Scientist: The surface to be covered is a mostly helical patch of ClpS, the ATP-dependent Clp protease adapter protein from Syntrophus aciditrophicus, where nonpolar side chains lie among charged ones.

The target is: MQNETDVIKNFDQELNIEWEDKVMEPRMYRVILHNDHYTTMDFVVQILMTIFHKPAAQATRIMLDVHRKGQGVCGVYTYDIASTKIAQVHFMARQNEYPLRCSMDEV

The starting minibinder, of 90 residues, is: SRAARERRPARGARELIEKLEGLAPLMSEEQRRFFREAIPELRERMGEEAFNEQLSELAGEADDIDDRTLIDAARIQLRALQRNVDEAEQ

The predicted pose of the binder on its target:
């Protein structure tokens, strides 16, 4: 029969795991661009390279996802960063008179 | 993809360029002129190896893309490369 020490070790390990998961792992958000009928492919690539810092080949691939699949994933960020990038996309798009929509989903 | 790394980047880039040449009837004269000028320009400015590496990813997807979308994607990627090279030289 295992002694009291073994029971305490197992209990502490379970509590430690739960505590670490709740405290140490921030929620992450997927930032998504949505297709529309007015925003050009060029502008989508420009957004991906300037706001999301994608190299040209990756920006083109994400743009093709937006075009073919209706949406494309720009990156995964914490809430505050994702919110900032969404605001930057909308500001830049509206300045160029595009209705481009950017959103986030919790991962 | 990992499959794309198994092919030589030069072969992928060459096959993409050959496919685009075959799509010339779908292009405007402005589009044809762009490809004729941008491809040799970028090959010279970036060097063949770097140029081929940049095109190899799109080349791997070329058969999964309709022709008009491929023309647009290739033009957009080449323009993006032109901007990158211009900025790096400043």
């Amino acid at each position: 029969m295992q002694n009291e020490t073994d029971v305490i070790k197992n209990f502490d390990q379970e509590l430690n795991i739960e505590w670490e998961d709740k405290v140490m792992e921030p929620r992450m958000y997927r930032v998504i661009l949505h297709n529309d009928h007015y925003t050009t492919m060029d502008f989508v690539v420009q957004i991906l390279m300037t706001i999301f810092h994608k190299p040209a080949a990756q920006a083109t691939r994400i743009m093709l996802d937006v075009h073919r699949k209706g949406q494309g994933v720009c990156g995964v960020y914490t809430y505050d960063i994702a919110s900032t990038k969404i605001a930057q996309v909308h500001f830049m798009a509206r300045q160029n008179e595009y209705p481009l929509r950017c959103s986030m989903d919790e991962v | 993809s990992r499959a794309a790394r198994e092919r030589r980047p030069a072969r992928g880039a060459r096959e993409l360029i050959e496919k685009l040449e075959g799509l010339a009837p779908l292009m405007s004269e402005e589009q044809r002129r762009f490809f004729r000028e941008a491809i040799p320009e970028l090959r010279e400015r970036m060097g063949e190896e770097a140029f081929n590496e940049q095109l190899s990813e799109l080349a791997g997807e070329a058969d999964d893309i309709d022709d008009r979308t491929l023309i647009d994607a290739a033009r957009i990627q080449l323009r993006a490369l032109q901007r990158n090279v211009d900025e790096a030289e400043q």

Colleague: The binder's helix 4 lies across target M41, V45, M49, A56 and L64, while helix 3 forms salt bridges with target R61 and R68. These structures are computed, so every effect on binding is a prediction, not a measurement.

Scientist: What happens with P9->A and D64->K in the binder?

Colleague: Predicted binding is much stronger, and this mutant becomes the current lead. Position 9, in helix 1, makes no lasting target contact, and position 64, in helix 3, only grazes target R68 before and after. Elsewhere, binder Q54 gains a hydrogen bond to the backbone of target A57, and binder E61 and Q77 settle against target L64 and A57, respectively. The benefit may be indirect, and neither substitution can be credited alone.

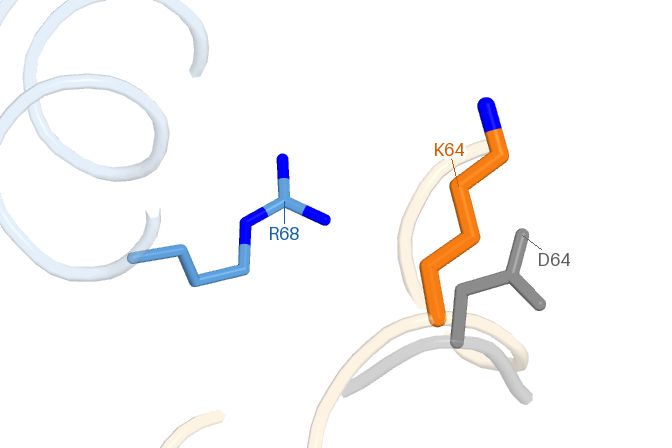
Binder D64->K beside target R68, with the old side chain gray, the new one orange and the target residue blue. These views use one predicted model apiece and draw its polar contacts as dashes; the text goes by what most predictions agree on, which may be fewer bonds.

Scientist: And adding E57->I, Q77->L and Q82->L?

Colleague: This mutant is predicted to bind far better, so all three carry forward. Binder I57 trades a salt bridge with target R61 for packing against it. In helix 4, L77 keeps target A56 and A57 but loses T60, while position 82 stays off the interface. Nonpolar side chains plausibly suit those alanines and the arginine's hydrocarbon stem.

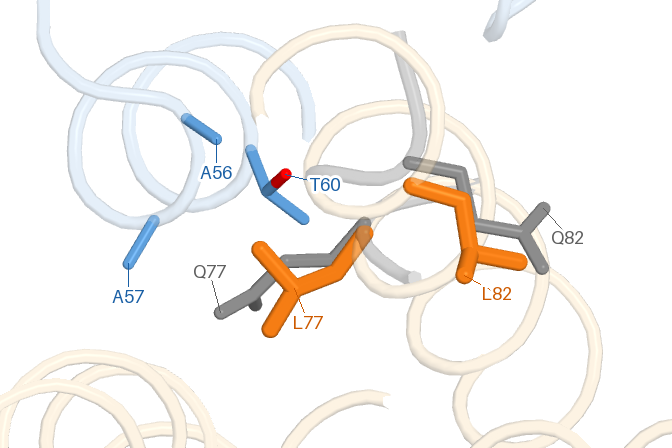
Binder Q77->L and Q82->L, with target A56, A57 and T60.

Scientist: What about E61->D?

Colleague: Predicted binding is much weaker. The glutamate rests against target R61 and L64 and pairs with R68, whereas the shorter aspartate forms salt bridges with both arginines but gives up the packing. That loss may contribute, although the contacts don't establish the cause.

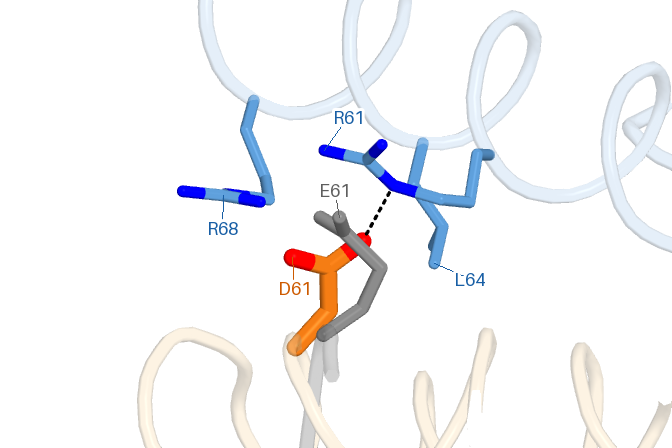
Binder E61->D, with target R61, L64 and R68.

Scientist: How do Q54->Y, A73->W and I76->D fare together?

Colleague: The mutant is predicted to bind far worse, and its placement on the target is unreliable. In the current lead, Q54 bonds to the target backbone, A73 meets target L64, and I76 nestles against target M41, D42 and V45. Aspartate would probably be unwelcome on that greasy, partly acidic spot, but any of the three could be responsible.

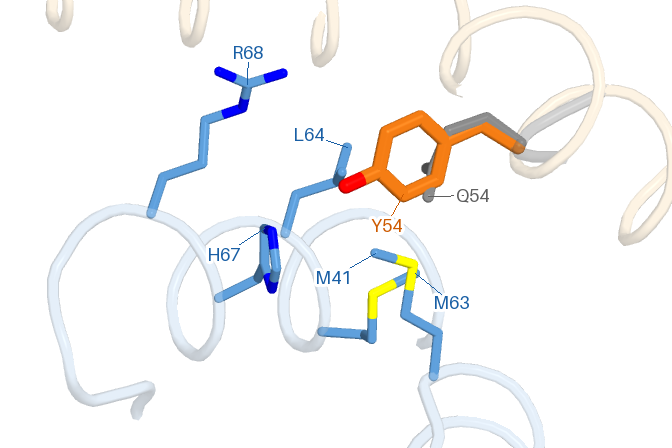
Binder Q54->Y, with the old binder overlaid on the new pose and target M41, M63, L64, H67 and R68 drawn.

Scientist: What does R79->E do?

Colleague: It strengthens predicted binding and joins the current lead. Position 79, in helix 4, exchanges a salt bridge with target D42 for a nearby like charge, which looks unfavorable. However, binder R75 takes over the bridge and binder D72 comes against target M41, so the rearrangement may outweigh the repulsion.

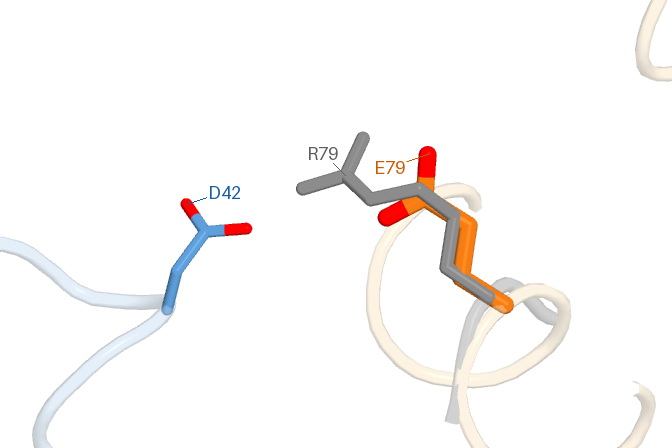
Binder R79->E, with target D42.

Scientist: And I65->V, E79->S and N84->V?

Colleague: Predicted binding is about the same, so the current lead stays. The binder's loop residue 65 shifts from target L64 to R68, and position 84 remains marginal near target M49. Serine removes the like charge beside target D42, but binder D72 loses target M41. Small gains and losses may cancel.

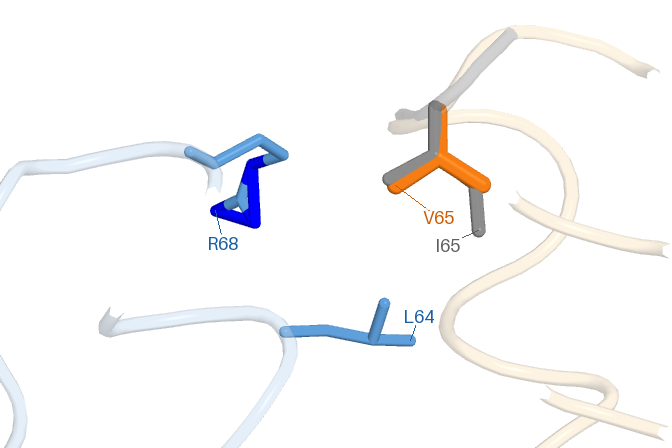
Binder I65->V, with target L64 and R68.

Scientist: What about A73->F alone?

Colleague: That mutant is predicted to bind much worse. Alanine in helix 4 touches just target L64, while phenylalanine also reaches M41, T60 and M63. More contact need not mean a better fit: the ring may be too bulky where the helices approach closely.

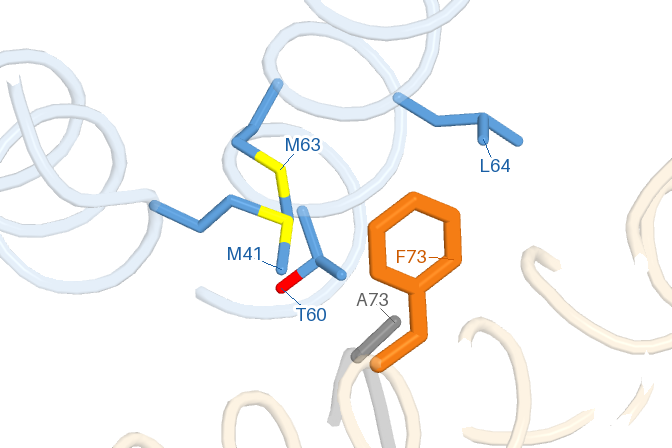
Binder A73->F, with target M41, T60, M63 and L64.

Scientist: Suppose L55->M accompanies I65->V and N84->V?

Colleague: Predicted binding hardly changes, and none is kept. Binder position 55 has no steady contact either way, V65 only brushes target L64 and R68, and V84 skims target M49. These positions seem tolerant of modest changes.

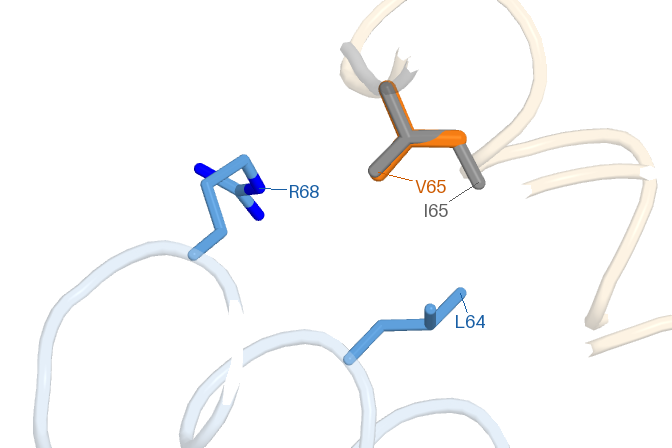
Binder I65->V, with target L64 and R68.

Scientist: And A80->I?

Colleague: It slightly weakens predicted binding. Isoleucine keeps the alanine's contact with target M49 and adds A56, but binder Q54 and I57 lose their packing against target A57 and R61, respectively. Extra bulk on helix 4 may nudge helix 3 away.

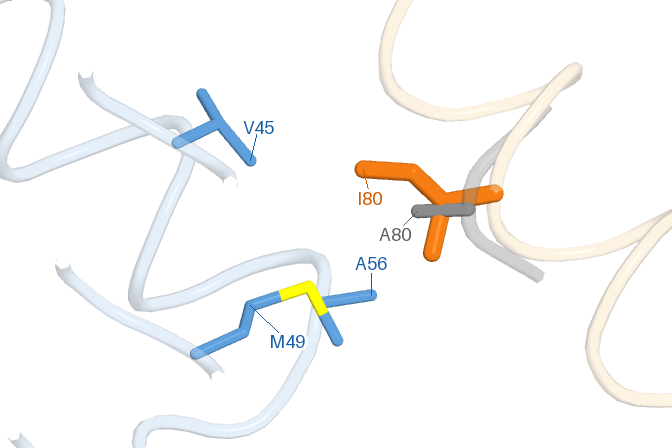
Binder A80->I, with target V45, M49 and A56.

Scientist: What comes of I57->E with E61->S?

Colleague: Predicted binding is essentially level, leaving the current lead in place. Binder E57 regains its salt bridge with target R61 and lies against A57 and Q58, while S61 scarcely reaches target R61 and L64. One change may offset the other, but the packing of binder E61 is evidently not indispensable.

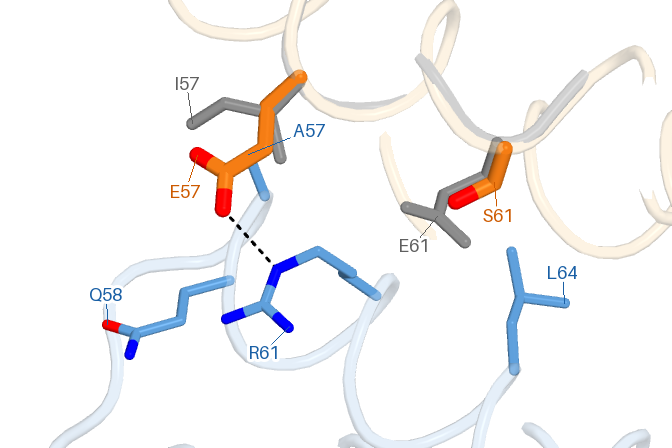
Binder I57->E and E61->S, with target A57, Q58, R61 and L64.

Scientist: How about K64->D with A80->F?

Colleague: The pair is predicted to bind worse. Binder D64 replaces a like-charge contact with a salt bridge to target R68, and F80 spreads beyond target M49 to V45 and Q46. Binder I57 again loses target R61, which fits crowding at position 80, though the two effects can't be separated.

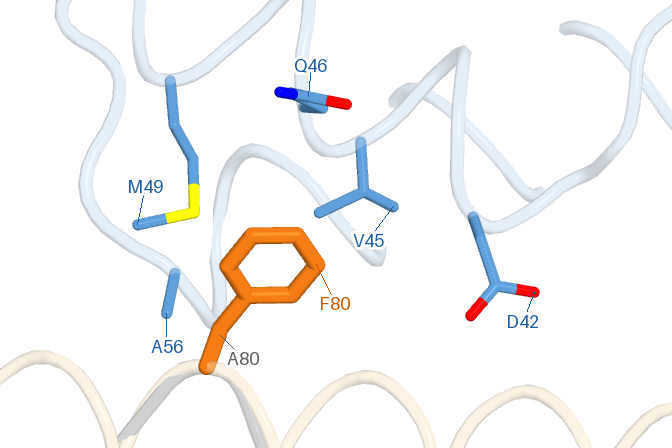
Binder A80->F, with target D42, V45, Q46, M49 and A56.

Scientist: And R75->N with L81->Y?

Colleague: Predicted binding is far weaker. Asparagine drops the salt bridge to target D42. Tyrosine still meets target A56, as leucine does, but binder Q54 and I57 lose their holds on target A57 and R61, respectively. The missing charge, the larger ring or both could be to blame.

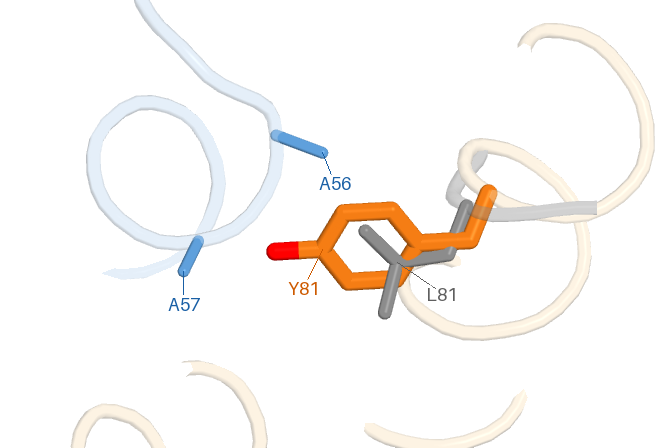
Binder L81->Y, with target A56 and A57.

Scientist: What does Q54->W do by itself?

Colleague: It greatly weakens predicted binding. Tryptophan lies against target P55 and A57 without the glutamine's backbone hydrogen bond, and binder L81 loses target A56. Added nonpolar surface seems a poor replacement for that well-placed polar group.

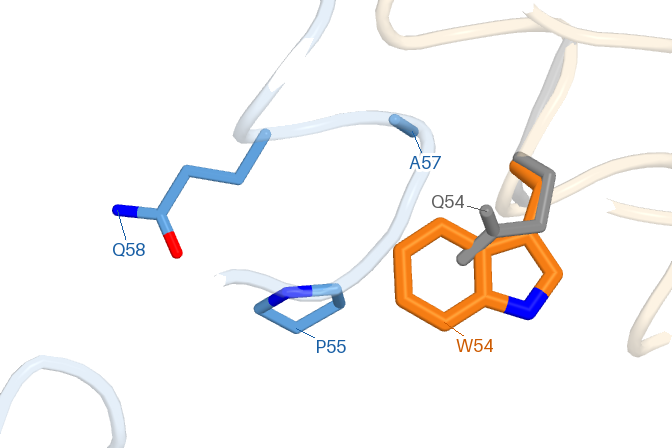
Binder Q54->W, with the old binder overlaid on the new pose and target P55, A57 and Q58 drawn.

Scientist: And Q54->M, I65->V and A73->H?

Colleague: This mutant is predicted to bind far worse, with a position too uncertain to assign contacts. Methionine's side chain cannot replicate the glutamine's bond to target A57, and histidine adds bulk where alanine meets target L64. Both are likelier culprits than valine, which appears in mutants with little change.

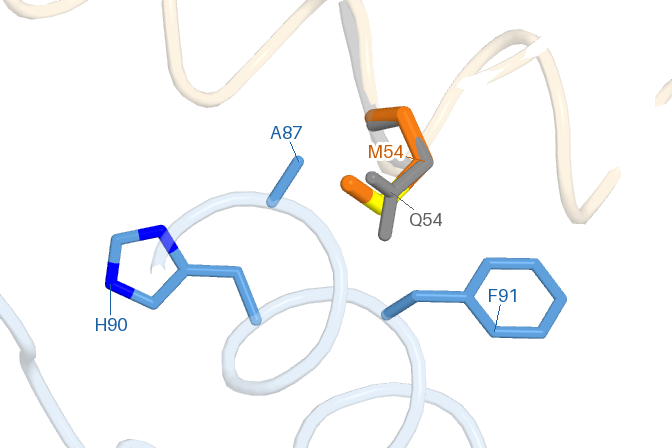
Binder Q54->M, with the old binder overlaid on the new pose and target A87, H90 and F91 drawn.

Scientist: What about I65->F with L77->M?

Colleague: Predicted binding is weaker. Binder F65 extends from target L64 to H67 and R68, and M77 adds target T60 to A56 and A57. Meanwhile, binder E61 loses target L64 and binder D72 loses target M41, so the longer side chains may disturb neighboring packing.

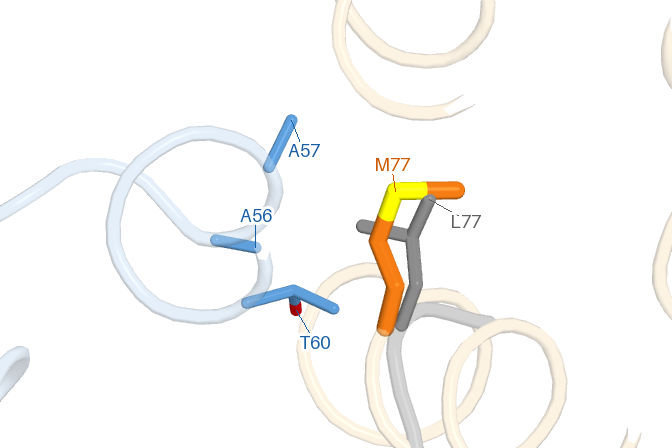
Binder L77->M, with target A56, A57 and T60.

Scientist: Which design ranks highest overall?

Colleague: The one carrying P9->A, E57->I, D64->K, Q77->L, R79->E and Q82->L. It is predicted to bind far better than the start, with a confidently modeled interface.

Its sequence is: SRAARERRAARGARELIEKLEGLAPLMSEEQRRFFREAIPELRERMGEEAFNEQLSILAGEADKIDDRTLIDAARILLEALLRNVDEAEQ

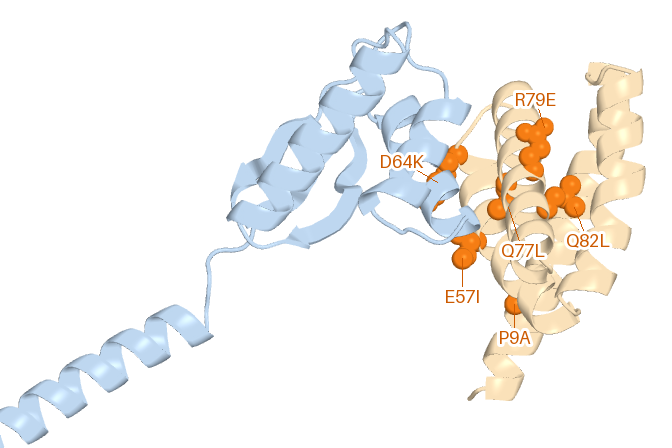
The whole final complex, with the target pale blue, the binder pale orange and side chains that differ from the start as orange spheres.

Scientist: So what does this target want from a binder?

Colleague: The predictions favor a close-fitting nonpolar face on helix 4: I76 against target M41 and V45, leucines at 77 and 81 by target A56, and small alanines at 73 and 80 facing target L64 and M49. Around that face, they favor glutamine at 54 for the backbone of target A57, and arginine at 75 for target D42, with glutamate preferred over arginine at 79. Binder I57 and E61 cover target R61, though glutamate and serine there together do about as well.

They disfavor bulk at binder position 73 and, more mildly, at 80, along with tryptophan at 54, aspartate at 61 and probably a negative charge at 76. An added contact or salt bridge is no guarantee of stronger predicted binding, especially when neighboring contacts are lost.